# Mutating a minibinder against a DUF4783 domain-containing protein

The target is a DUF4783 domain-containing protein from the Bacteroidota/Chlorobiota group.

Target sequence: MSVPKSLVVLLVIGIGGAPSVGRGQPADSTASGPGSTIEDTSAVARRVATAFAEGNARRLLTPSADRVEISLFGNRTFYSSSQAVYVLREFFRRHPSGRFAVGDVMEAGTSFFVRGEYEEARMARRHHVYVRLDQPQGKDLWNLHEVRIEHAAK

Starting binder: MSEKARRDLKKVFRELRSKLLSLVFMFFSEGSGMSVEEFVRQVEMIIDDFIEDLEEWAEKQAQ

Modelled complex:
């Protein structure tokens, strides 16, 4: 017996506010959700997209949290900011960037989430990428906190 | 409890909240292949991370 996704969400919603996500809004739209929040998040999403498209770990992690969670194909580890740069540089060396497309974005509280598709240059292999950035109190910049990269099945 | 301890505790709870929101975002994203079983496993991992962070916080207060 399968459990519908809507029932699972009821268990989680009490922790945070209702998500405001752009469903079915792939890279063909730059602003599709709530007005002013999307303008700020468009710049953050472009930072993430540009960093992945260029294979530029430093751009992605400048700035970042002091402790960054990185999960590569199910292997999850926490790194310092400088260690995270080296880990992602190695990822880009082994999986050279061909392109990156932003799929979905969501802002909730002081957190901003990006989902996208990373395509390797040589093998055309595709990976799902999930990134979380948080905005520290008293600052306008978004610090990278979490990166997950998973195989895109099919 | 000191102000630093209180602020550190708030950070532990905020991290829990942010990780759960990240998981919800992944689960409901279009093209997600995440099953309900995988979602539950990720919730368990997030709760385990939170418990570990609470234990570390509590040990600092025992100093």

All structures and effects described here were predicted by computer and judged at the binding interface, not measured.

## The end of the first helix and the adjoining loop

With F25→E, binding was predicted to be compromised, so the starting binder remained the working design. In the binder's first helix, F25 had rested against target strand residues D104, V105, M106, F113, V114 and R115. The mutant could not be placed reliably on the target. Glutamate probably made a poor substitute for a broad ring on this largely nonpolar patch.

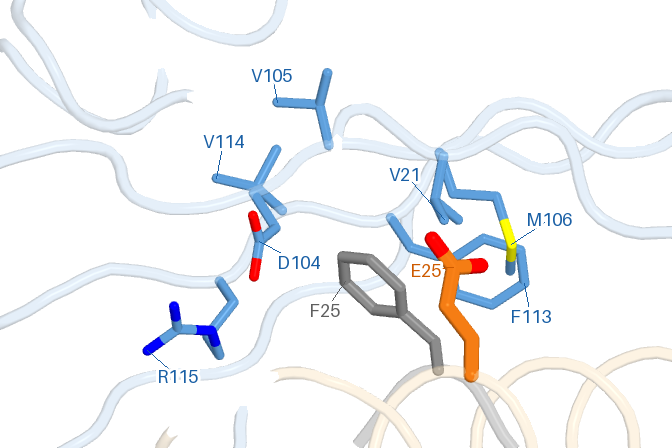
F25→E laid onto the earlier pose (old side chain gray, new one orange, target residues blue), with target residues including M106, F113 and R115. These views use one predicted model apiece and draw its polar contacts as dashes; some don't hold up in repeat predictions, and the text doesn't count them.

The read on F28→K was a probable gain in affinity, and this mutant became the working design. Near the end of the first helix, F28 had leaned on K5 and V9 of a target helix, whereas the lysine held no lasting contact. The contacts did not explain the gain.

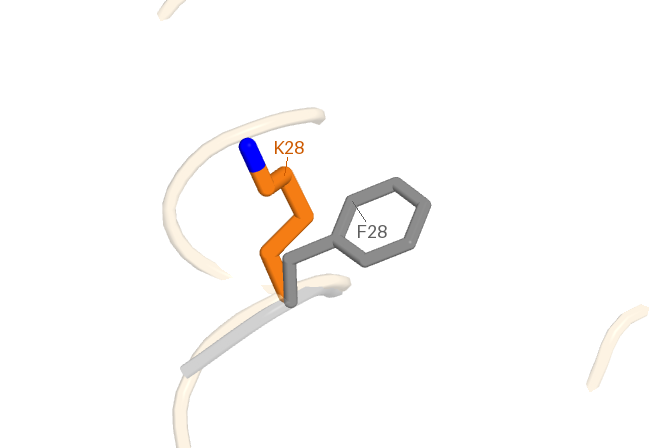
F28→K, with the old binder laid onto the new pose and no target residue near enough to draw.

E30→K was likely neutral for binding and was not kept. In the loop between the binder's helices, glutamate and lysine alike only grazed target R115, which may be why reversing the charge mattered little.

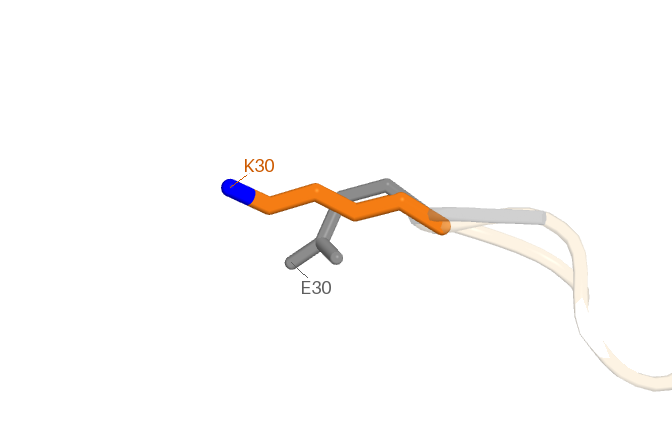
E30→K, with no target residue near enough to draw.

## The first helix along the target's strands

The E15→D mutant was predicted to bind far worse and was dropped. In the first helix, E15 had formed a salt bridge with target R132, despite lying near the target's acidic E69 and D134. With aspartate, no dependable binding pose emerged. The charge was the same but the side chain was one carbon shorter, suggesting that the salt bridge needed glutamate's reach.

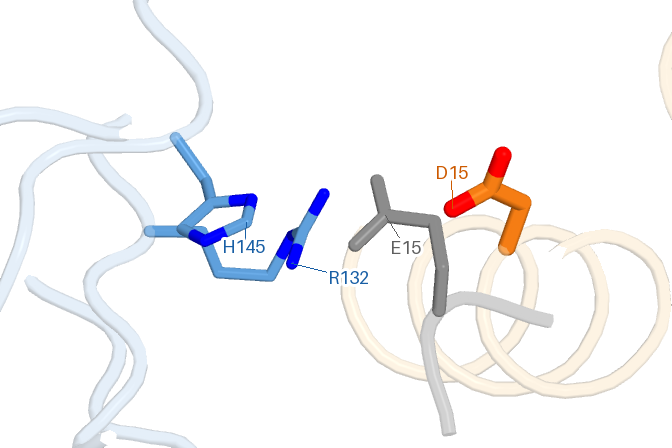
E15→D, with target R132 and H145.

With M26→R, binding was expected to improve, and the mutation joined K28 in the working design. Methionine at this first-helix position had lain against target Y130 and R148. Arginine kept that packing, even though it brought a positive charge close to R148. Its long chain and flat tip may have suited these neighbors, but no new contact accounted for the gain.

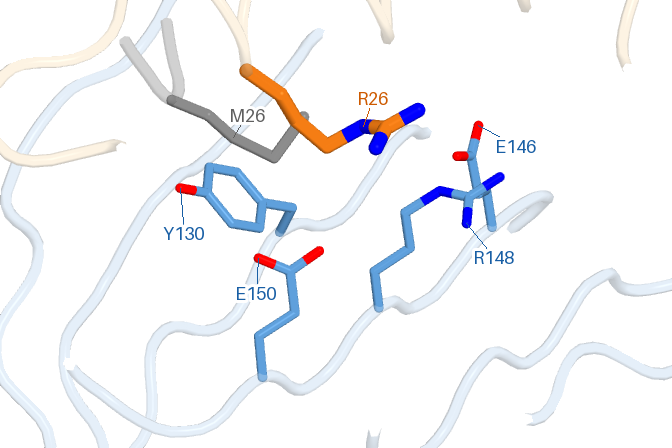
M26→R, with target Y130, E146, R148 and E150.

For R26→Y, the prediction was a large loss in affinity, so arginine stayed. In place of the packing against target Y130 and R148, the mutant gave no trustworthy pose. Since methionine and arginine had both fitted, this site probably preferred a long, flexible chain to a rigid ring.

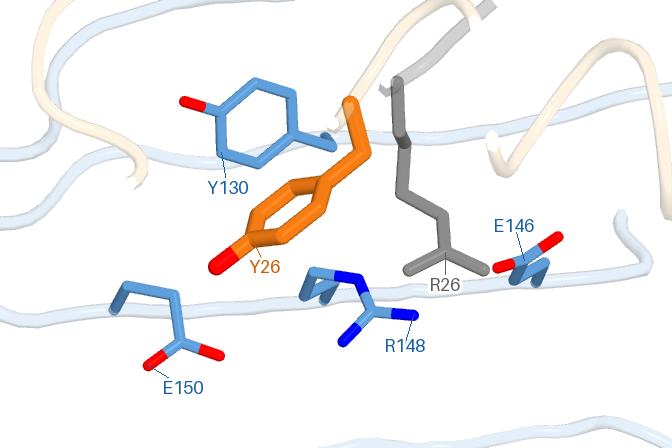
R26→Y, with target Y130, E146, R148 and E150.

## The second helix and the center of the interface

E37→D was likely neutral relative to the working design and was set aside. Neither acid at this second-helix position engaged the target consistently. Elsewhere, a hydrogen bond from binder R14 to target Q137 disappeared, at no evident cost.

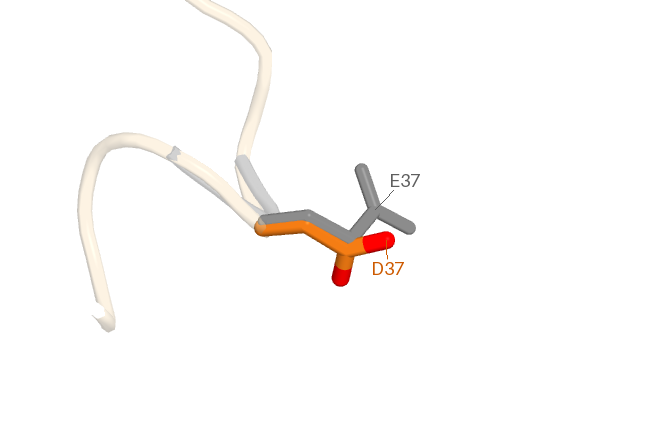
E37→D, with the old binder laid onto the new pose and no target residue within drawing range.

The S22→F mutant was predicted to bind far better and became the working design, carrying R26 and K28 with it. In the first helix, serine had touched target F113 and hydrogen-bonded to E146. Phenylalanine gave up that bond but packed across F113, Y130, V131, R132 and E146 on the target's strands.

The ring probably filled space that serine had left open, and its neighbors made new contacts too. Binder E15 gained a hydrogen bond to target H145, binder S18 gained one to target R132, and binder K19 settled against that same arginine.

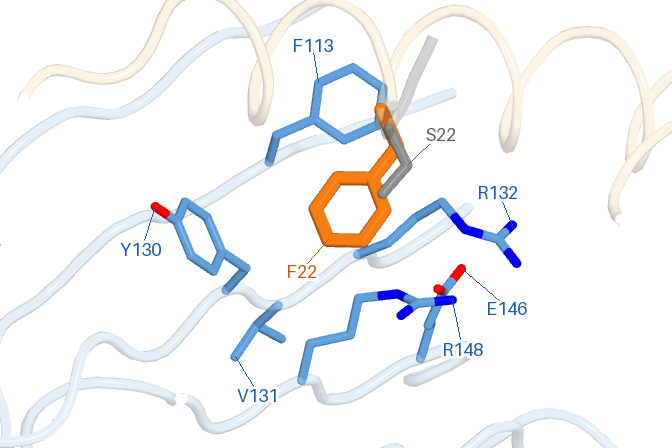
S22→F, with target F113, Y130, V131, R132, E146 and R148.

With E37→L, predicted binding was essentially untouched, and glutamate was retained. Leucine found no steady partner from the second helix either, although binder V24 and V36 lost their packing against target V12 and V3, respectively. Position 37 thus seemed indifferent to both shortening and loss of charge.

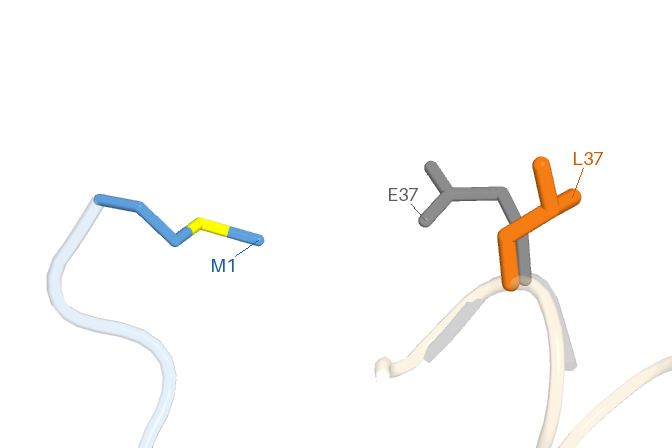
E37→L, with target M1.

The read on K28→R was probably no real difference in affinity, so lysine stayed. Like lysine, arginine made no persistent contact from the end of the first helix. Farther away, binder D49 stopped touching target F78. The two basic residues appeared interchangeable here.

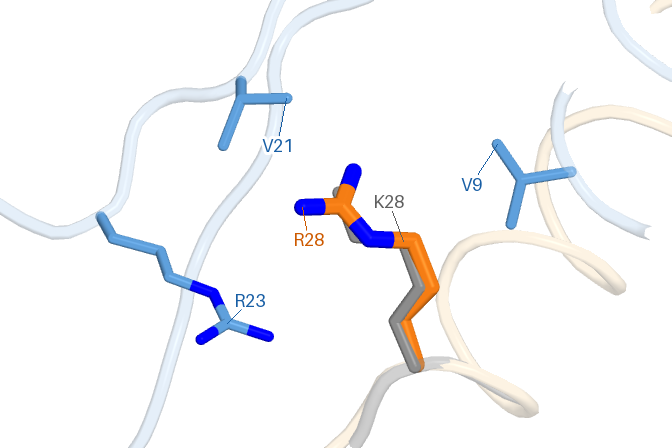
K28→R, with target V9, V21 and R23.

## Around the target's helix and the edges of its strands

L21→F was likely neutral for binding and was not carried forward. From the first helix, leucine had touched target F113, and the larger ring also reached G16 and A108. Meanwhile, binder S18 lost its hydrogen bond to target D134, binder E15 moved away from the like charge of D134, and binder V36 left target V3. These gains and losses may have canceled out.

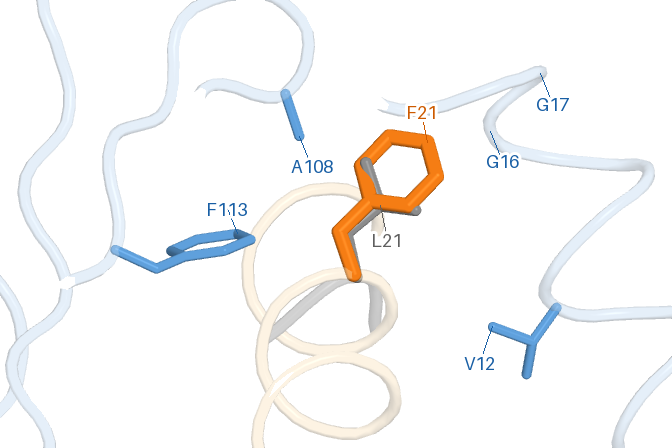
L21→F, with target V12, G16, G17, A108 and F113.

The E56→K mutant showed neither gain nor loss in predicted binding and was passed over. Late in the second helix, E56 had only brushed target R67, and lysine had no stable partner. The binder shifted, parting its V36 from target V3 and its F39 from target V8. The acid had apparently been too peripheral to contribute much.

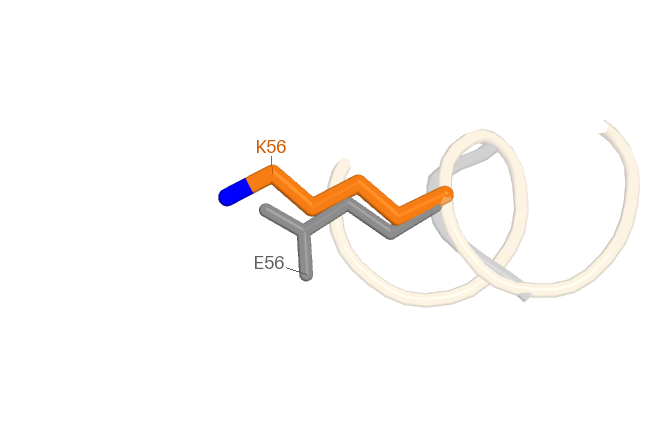
E56→K, with the old binder laid onto the new pose and no target residue close enough to show.

With F27→E, binding was expected to stay about the same, and the working design kept phenylalanine. This first-helix ring had covered K5, V8 and V9 on the target's helix, while glutamate made no sustained contact. The pose moved, and binder V24, F25 and V36 lost touch with target V12, V105 and V3, respectively. Unlike the same substitution at position 25, this one was tolerated, hinting that packing on the target's helix mattered less than packing on its strands.

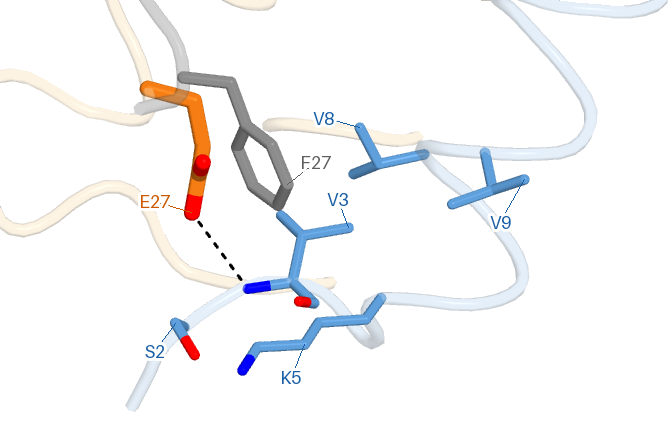
F27→E, with target S2, V3, K5, V8 and V9.

For S18→Y, the forecast was a loss in affinity, and the mutation was rejected. From the first helix, serine had hydrogen-bonded to target S111, R132 and D134. Tyrosine still packed against S111 and R132, but its hydrogen bonds went to target T110, including its backbone. The binder shifted, losing the contacts of its E15 with target H145 and its K19 with target R132. The ring was probably too bulky for a polar network that serine had fitted closely.

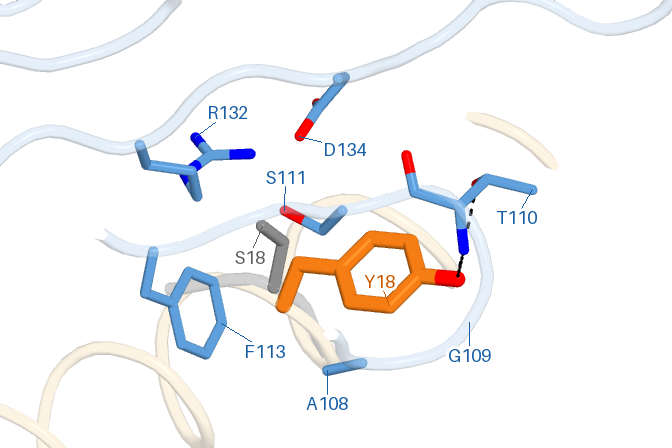
S18→Y, with target residues including T110, S111, R132 and D134.

F39→L was likely neutral relative to the working design and was not adopted. From the second helix, phenylalanine had reached target V8 and V12, whereas leucine touched only V8. Binder V36 also lost its contact with target V3. Once again, reduced packing on the target's helix seemed to cost little.

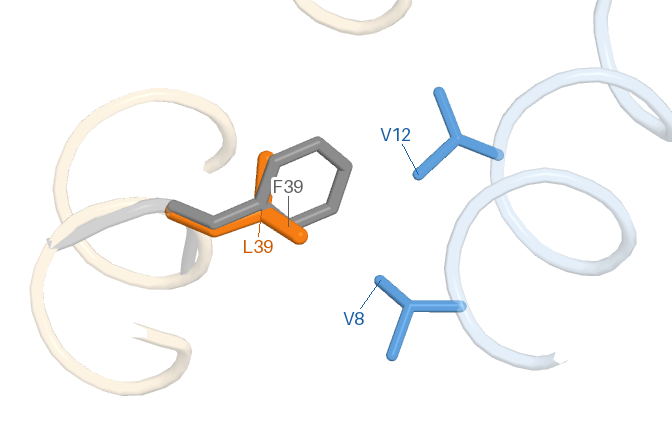
F39→L, with target V8 and V12.

The E30→K mutant, now built on the working design containing F22, gave no predicted gain or loss and was left out. As before, either side chain merely skimmed target R115 from the binder's loop.

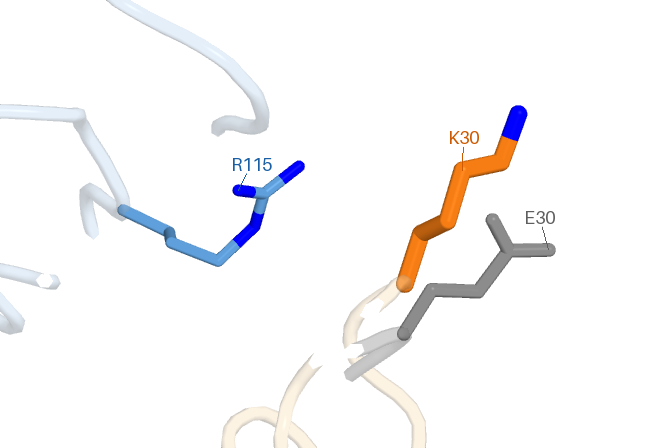
E30→K, with target R115.

## What the interface asks of a binder

The best design overall carried S22→F/M26→R/F28→K. It was predicted to bind far better than the starting binder, and its interface was modelled with confidence.

Best design: MSEKARRDLKKVFRELRSKLLFLVFRFKSEGSGMSVEEFVRQVEMIIDDFIEDLEEWAEKQAQ

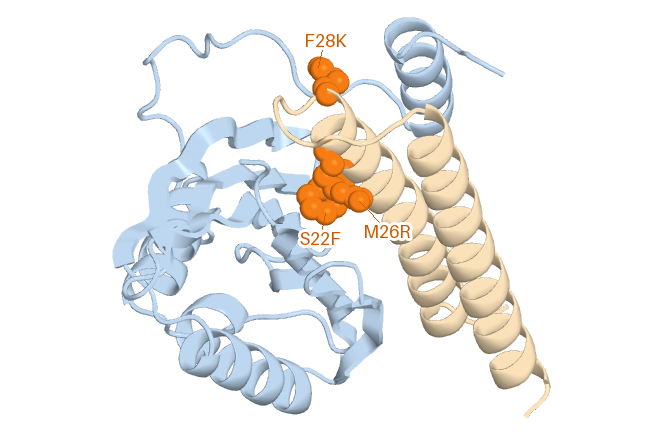
The whole final complex, with the target pale blue, the binder pale orange and the side chains that differ from the start as orange spheres.

The predictions favored a binder whose first helix packs closely on the target's strands. Phenylalanines at binder positions 22 and 25 covered the surface around target F113, while a long, flexible arginine at 26 lay against target Y130 and R148. Beside them, the polar patch around target R132 called for a full-length glutamate at binder position 15 and a small, hydrogen-bonding serine at 18. A basic residue was preferred to phenylalanine at 28, for reasons the contacts left unclear.

Binder positions 21, 27, 30, 37, 39 and 56 tolerated the substitutions tried, without benefit. The salt bridges from binder K19, D49 and D53 to target E69, R76 and R67, respectively, were present in both the starting and best designs but went untested. The predictions argued against an acid at binder position 25, a shortened acid at 15, and a bulky tyrosine at 18 or 26.